# Binder mutations against NADPH-dependent FMN reductase-like domain-containing protein

Target sequence: MEILTILGSPHDPAVSTILAHQLIKGAQAAANHVTIFDAGHHPLAPVKMDADNHLLPGDAVTERLLDQMVAADLIVFATPMFYYGMSSQMKAVIDHMGERDEQLHDDKQAILVASAPHNDFDPLKSEFKAIFDHLGWKFAGQVLAGKETTPHHLRFYPDLAYELGKSLN

Starting binder: MEKLTFSVPRFPASVDPEALVDEYGLREDLDPEVTVTSEPNGDSDDETVELTVTVDGEISEDLYRRARRLYVSLLRERRAAR

Backbone model:
Amino acid sequence: MEILTILGSPHDPAVSTILAHQLIKGAQAAANHVTIFDAGHHPLAPVKMDADNHLLPGDAVTERLLDQMVAADLIVFATPMFYYGMSSQMKAVIDHMGERDEQLHDDKQAILVASAPHNDFDPLKSEFKAIFDHLGWKFAGQVLAGKETTPHHLRFYPDLAYELGKSLN
Amino acid sequence: MEKLTFSVPRFPASVDPEALVDEYGLREDLDPEVTVTSEPNGDSDDETVELTVTVDGEISEDLYRRARRLYVSLLRERRAAR
């Protein structure tokens, strides 16, 4: 499969980014082709609209990312949770998807990878599931790492991410 | 005391996840509490559910390895149902 991984964290090191790389490692072990876009460190400009409420095209980087999203079989969204939502850097990616809404409909899978200082992922997950349902995308998996520090917990989510990636064909 | 939680969306409703939990022996130890829950996907697909497994309590290294193998098996069952 052609897999696009979008990283939304503006921070180094970031738990969500570490988990995404474990998922990529698993996916590559299963002979998938993986492309990475680091929106966290290379933020897209906010969307702009014309006087008739049509989205204006983004810059060249944004349009290339949207081309990659249209071409991908599966998209991984890896974001920290900030105030129960995705990062602002990830939100800019999501907002620009409106430029290609028709082309993005159907025939895709999506994975959510997230980290939080707590264990309440329901608002974040509900927002992503609503986006996936709108586009007709299949929700293929999740890795949601909360605030636990036990040795098995710290090891468990990277192990899940790897196995989820390895399960992709 | 530890808590491991994992979920598999779009898990086939025709497969009994409790049978897989038992096959991998997650309840053979007395301390950890193993909970299996299923929720609708919310997209009128009644052939699949969102499956969640929680292992809560004293988790040995052997139990951890069995939980990881269960996760792999759950992913395999979903793939086989496609």
């Amino acid at each position: 499969m052609e897999i696009l991984t979008i990283l939304g964290s503006p921070h180094d090191p970031a738990v969500s980014t570490i988990l995404a790389h474990q998922l990529i490692k698993g996916a590559q072990a299963a002979a998938n082709h993986v492309t990475i876009f680091d929106a966290g460190h290379h933020p897209l400009a906010p969307v702009k609209m014309d006087a008739d409420n049509h989205l204006l095209p983004g810059d060249a980087v944004t349009e290339r990312l949207l081309d990659q999203m249209v071409a991908a079989d599966l998209i991984v969204f890896a974001t920290p949770m900030f105030y129960y939502g995705m990062s602002s850097q990830m939100k800019a990616v999501i907002d620009h998807m409106g430029e290609r809404d028709e082309q993005l409909h159907d025939d895709k899978q999506a994975i959510l990878v997230a980290s939080a200082p707590h264990n309440d992922f329901d608002p974040l997950k509900s927002e992503f599931k609503a986006i996936f349902d709108h586009l007709g995308w299949k929700f293929a998996g999740q890795v949601l790492a909360g605030k636990e520090t036990t040795p098995h917990h710290l090891r468990f989510y990277p192990d899940l991410a790897y196995e989820l990636g390895k399960s992709l064909n | 005391m530890e808590k491991l939680t994992f979920s598999v969306p779009r898990f086939p409703a025709s497969v009994d996840p409790e049978a897989l939990v038992d096959e991998y022996g997650l309840r053979e130890d007395l301390d950890p509490e193993v909970t299996v829950t299923s929720e609708p996907n919310g997209d009128s697909d009644d052939e699949t559910v969102e499956l969640t497994v929680t292992v809560d309590g004293e988790i040995s290294e052997d139990l951890y390895r069995r939980a990881r193998r269960l996760y792999v098996s759950l992913l395999r069952e979903r793939r086989a149902a496609r």

All structures and outcomes here were computed, and none was confirmed by experiment.

## The first strand

Trial 1 introduced F6->M and gave a better predicted binder. In the binder's first strand, F6 had rested against the target's hydrophobic F156 and L160, which methionine only grazed. However, neighbouring binder residue T5 gained a backbone hydrogen bond to target Y157, so the more flexible side chain may have let the strand settle differently. This design became the parent, the best so far and the basis for further mutations.

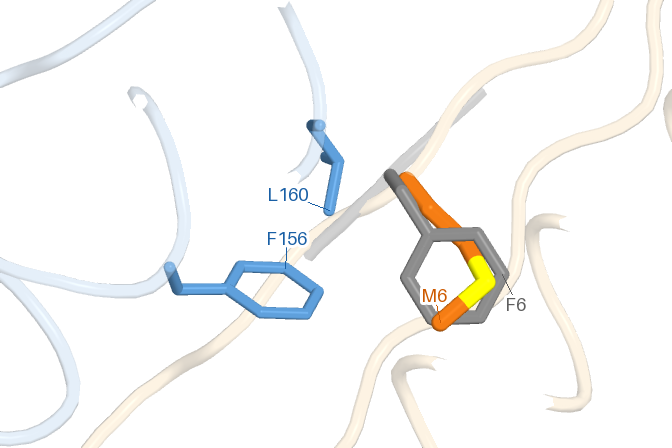
F6->M beside target F156 and L160, with the old side chain in gray, the new one in orange and target residues in blue. Only one of the repeated predictions is pictured each time, with dashes for its possible hydrogen bonds; the discussion ignores those that don't recur across predictions.

Trial 2, L4->V/S60->A, produced a poorer predicted binder and was dropped. Valine kept the first strand's contact with target F156 and added Y157, while binder loop position 60 lost its faint contact with target H152. Hydrogen bonds from binder E2 to target T150 and from binder E61 to target H152 also disappeared. Those losses may explain the decline, but neither mutation was tried alone.

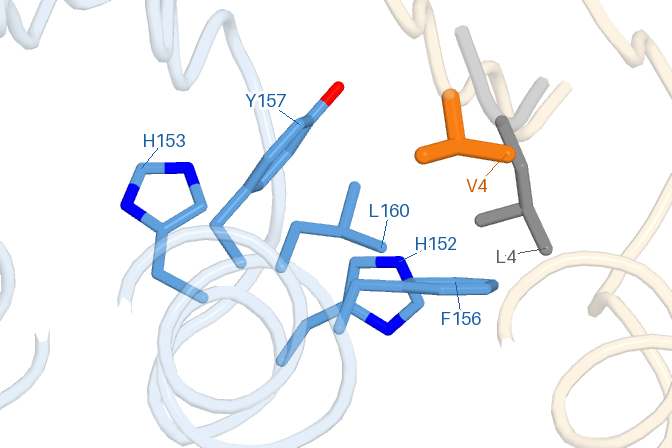
L4->V with target H152, H153, F156, Y157 and L160.

With S7->T/R79->K, trial 3 yielded a better predicted binder, which became the parent. Threonine preserved serine's hydrogen bond and packing with target Q142, and its branched side chain generally suits a strand. In the binder's second helix, R79 had lain against target N169, whereas lysine only brushed S167 and N169. Binder L4 gained contact with target H152, as did binder Y71 with target L164. The benefit could not be assigned to either mutation.

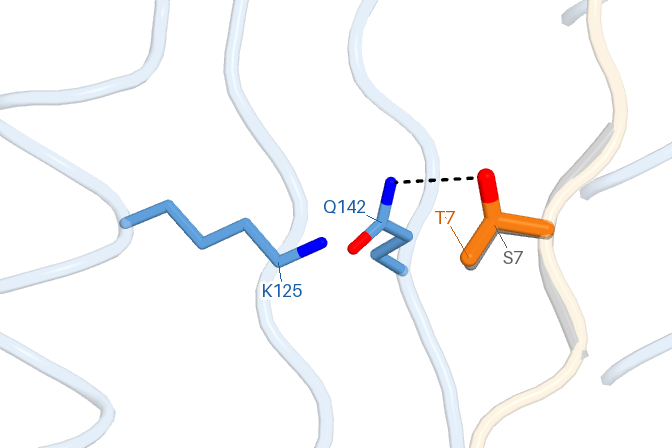
S7->T with target K125 and Q142.

Trial 4 combined L4->I/T37->E, and the predicted binder was about as good as the parent. Isoleucine stayed against target F156 but lost leucine's contact with H152. Position 37, in the binder's second strand, made no lasting target contact in either form. Binder M6 and A67 came against target F156 while binder E2 let go of target H152, changes that may have cancelled out. The parent was retained.

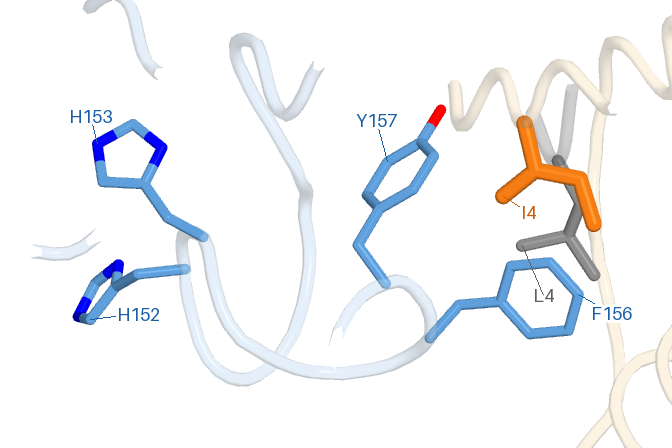
L4->I with target H152, H153, F156 and Y157.

L4->I alone, in trial 5, made neither a better nor a poorer predicted binder and was not carried forward. Isoleucine again held target F156 without H152, and binder M6 and A67 again closed in on that ring. Binder E2 and I59 lost their hydrogen bonds to target H152. The mutation apparently traded polar contacts for hydrophobic ones of similar value, which also suggested that T37->E had mattered little.

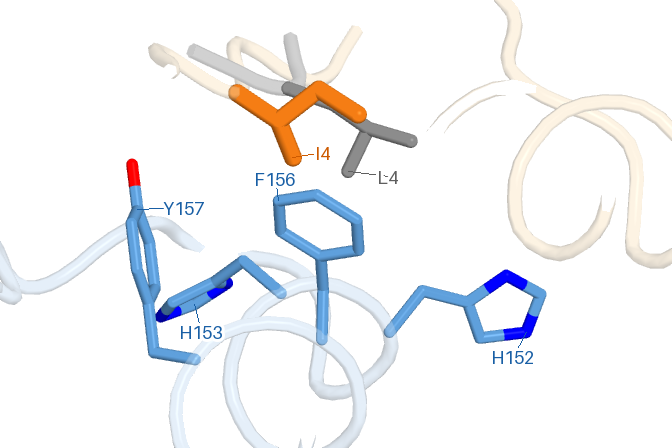
L4->I amid target H152, H153, F156 and Y157.

## The second helix and an outlying loop

Trial 6 made Y64->R, giving a poorer predicted binder that was set aside. From the second helix, tyrosine had leaned on target H152, R155 and F156 and hydrogen-bonded to D159 and to the backbone of R155 and F156. Arginine formed a salt bridge with target D159, but gave up H152 and the backbone bonds and brought its positive charge close to target R155. Repulsion and the loss of the ring plausibly outweighed the new salt bridge.

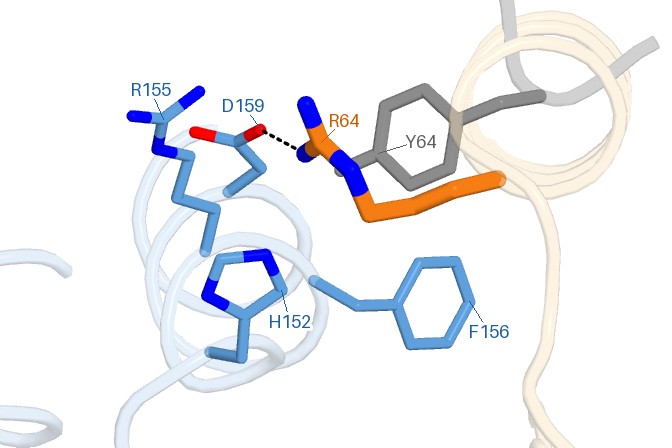
Y64->R with target H152, R155, F156 and D159.

D45->L, in trial 7, resulted in a poorer predicted binder, so the parent stood. Neither side chain at this binder loop position steadily engaged the target. Elsewhere, binder E50 lost its salt bridge to target K129, and binder L4 exchanged target H152 for Y157. Aspartate generally suits an exposed loop better than leucine, but the contacts offered no direct explanation for these distant shifts.

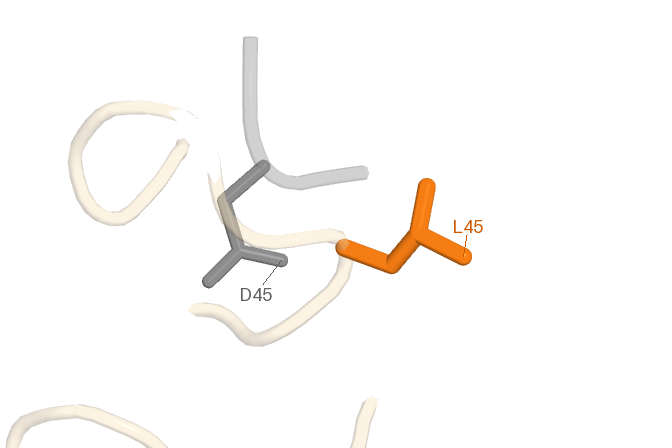
D45->L, with no target residue near enough to be drawn.

Trial 8 paired L4->I/R68->H, and the result was a better predicted binder that replaced the parent. In the second helix, R68 had formed salt bridges with target D159 and E163; histidine sat against those residues without bridging them. Binder I4 met target F156 and Y157, binder M6 regained target F156, and binder Y64 reached target H153, although binder E2 and I4 no longer held target H152. Since L4->I alone had made little difference to the same parent, the gain probably came from histidine, alone or together with isoleucine. A compact ring may have fitted here better than a long charged chain.

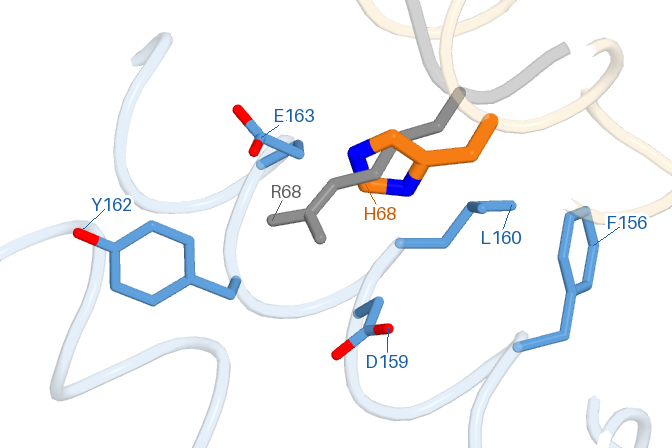
R68->H with target F156, D159, L160, Y162 and E163.

In trial 9, Y71->F/V72->L gave a far poorer predicted binder and was discarded. In the parent's second helix, Y71 had covered target L160, E163 and L164, while V72 touched E163. The variant could not be placed reliably on the target, so its contacts could not be interpreted. Removing the tyrosine hydroxyl, adding bulk at position 72, or both may have been responsible.

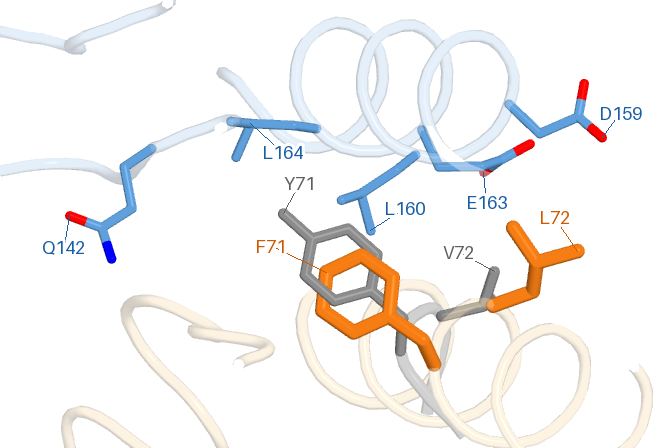
Y71->F/V72->L with target Q142, D159, L160, E163 and L164.

## The strands and the helix face

Trial 10, E50->M/Y71->W, left a much poorer predicted binder and was not kept. In the binder's third strand, E50 had formed salt bridges with target K125 and K129 and touched F139; uncharged methionine retained only F139. Tryptophan kept target L160 but lost E163 and L164, and the first strand lost contacts with target F156 and Y157. Both the missing charge and an oversized ring were plausible causes.

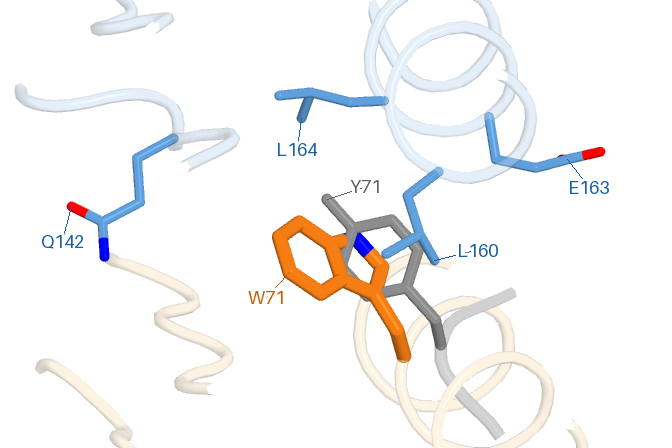
Y71->W with target Q142, L160, E163 and L164.

R10->F/E50->Y followed in trial 11, making a far poorer predicted binder that was also dropped. In the first strand, R10 had lain along target K138, but phenylalanine found no stable partner. Tyrosine at position 50 merely skimmed target F139 and Q142, and the salt bridges to the lysines vanished. A new backbone hydrogen bond from binder K3 to target Y157 apparently could not compensate.

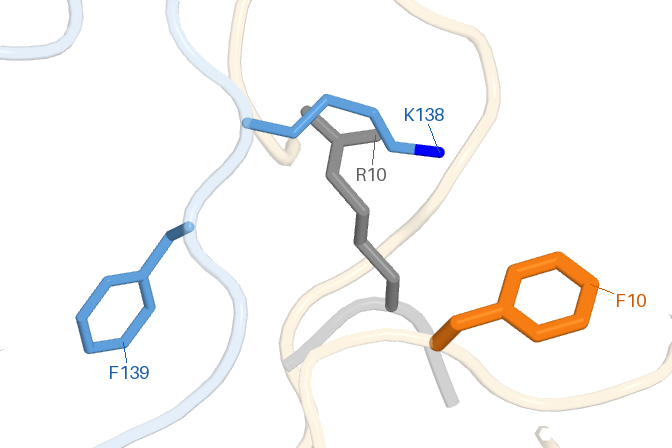
R10->F with target K138 and F139.

Trial 12 changed only H68->M, and the predicted binder was much poorer than the parent, which stayed in place. Methionine kept target D159 but contacted L160 instead of E163. Binder I4 and T5 lost their hold on target Y157, and binder Y64 left target H153. Because histidine outperformed both arginine and methionine, its advantage probably lay in its compact, polar ring rather than simply in the removal of a charge.

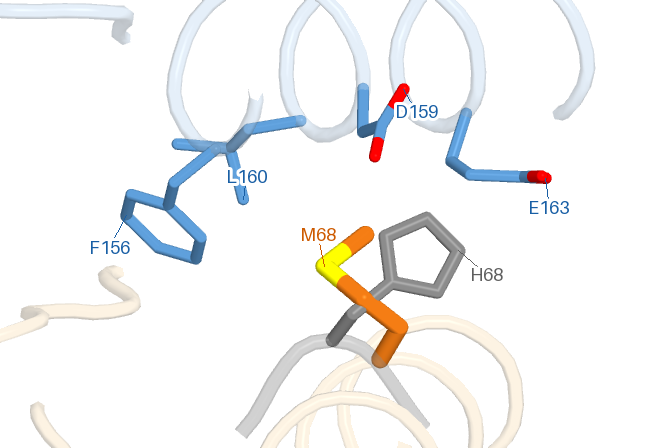
H68->M with target F156, D159, L160 and E163.

## The chain ends and the strands

Trial 13 introduced E2->G/R82->V and returned a poorer predicted binder, which was not adopted. Near the binder's N terminus, E2 had hydrogen-bonded to target T149 and rested on T150, whereas glycine made only fleeting contact with T149 and H153. At the C terminus, valine could not replace the hydrogen bond from R82 to target N169. Either lost polar contact could have contributed.

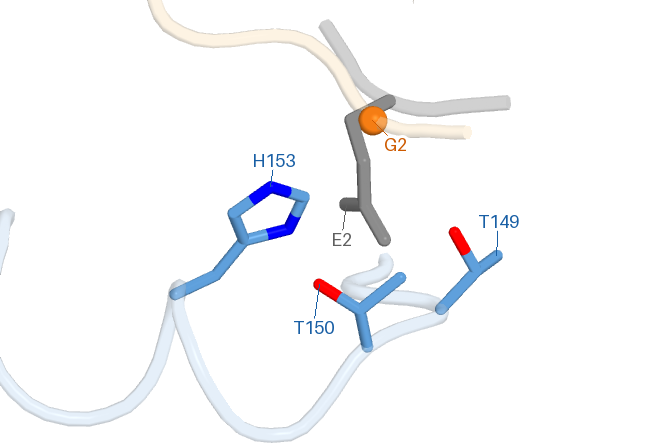
E2->G with target T149, T150 and H153.

After K3->R in trial 14, the predicted binder was on a par with the parent, which was kept. At this first-strand position, lysine and arginine alike made only glancing contact with target N119, H153 and Y157. Exchanging one long, positive side chain for another at the rim seemed to alter little.

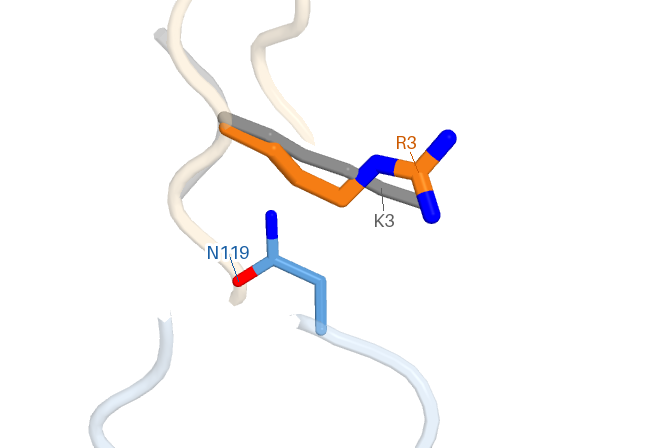
K3->R with target N119.

Trial 15, P9->L/E50->Q, gave a far poorer predicted binder and was rejected. In the first strand, leucine met the same target residues as proline: F139, A140 and G141. Glutamine, close to glutamate in size but uncharged, lost the salt bridges to target K125 and K129 and the contact with F139. Binder T7 also lost its hydrogen bond to target Q142. Every replacement of E50 had fared much worse, suggesting that its charge mattered, but each came with a second mutation, and here losing proline may have changed the backbone.

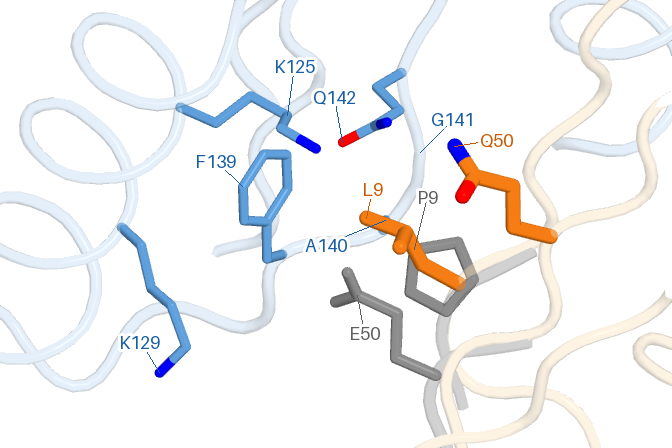
P9->L/E50->Q with target K125, K129, F139, A140, G141 and Q142.

## The whole interface

The best design came from trial 8 and carried L4->I/F6->M/S7->T/R68->H/R79->K. It was a far better predicted binder than the starting design, and its interface was modelled with confidence.

Final binder: MEKITMTVPRFPASVDPEALVDEYGLREDLDPEVTVTSEPNGDSDDETVELTVTVDGEISEDLYRRAHRLYVSLLRERKAAR

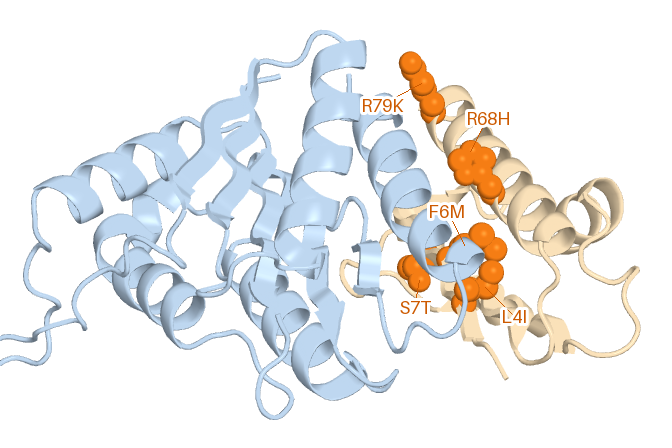
The final complex, with the target in pale blue, the binder in pale orange and side chains that differ from the start as orange spheres.

The predictions favored hydrophobic cover over target F156, Y157 and L160, supplied by binder I4, M6 and A67 and supported by a backbone hydrogen bond from T5. Further along the binder's first strand, they retained a small hydroxyl side chain at position 7 for target Q142, and P9 against target F139 to G141. On the binder's second helix, they favored rings: tyrosine at 64 beside target H152 and F156, histidine at 68 against target D159 and E163, and probably tyrosine at 71 over target L160 and L164. Paired mutations also pointed, less directly, to an acid at binder position 50 facing target K125 and K129, and to polar side chains at the binder's ends.

The predictions argued against arginine at binder position 64, methionine at 68 and leucine at loop position 45. They most consistently disfavored combinations that removed the charge of binder E50 or replaced binder Y71.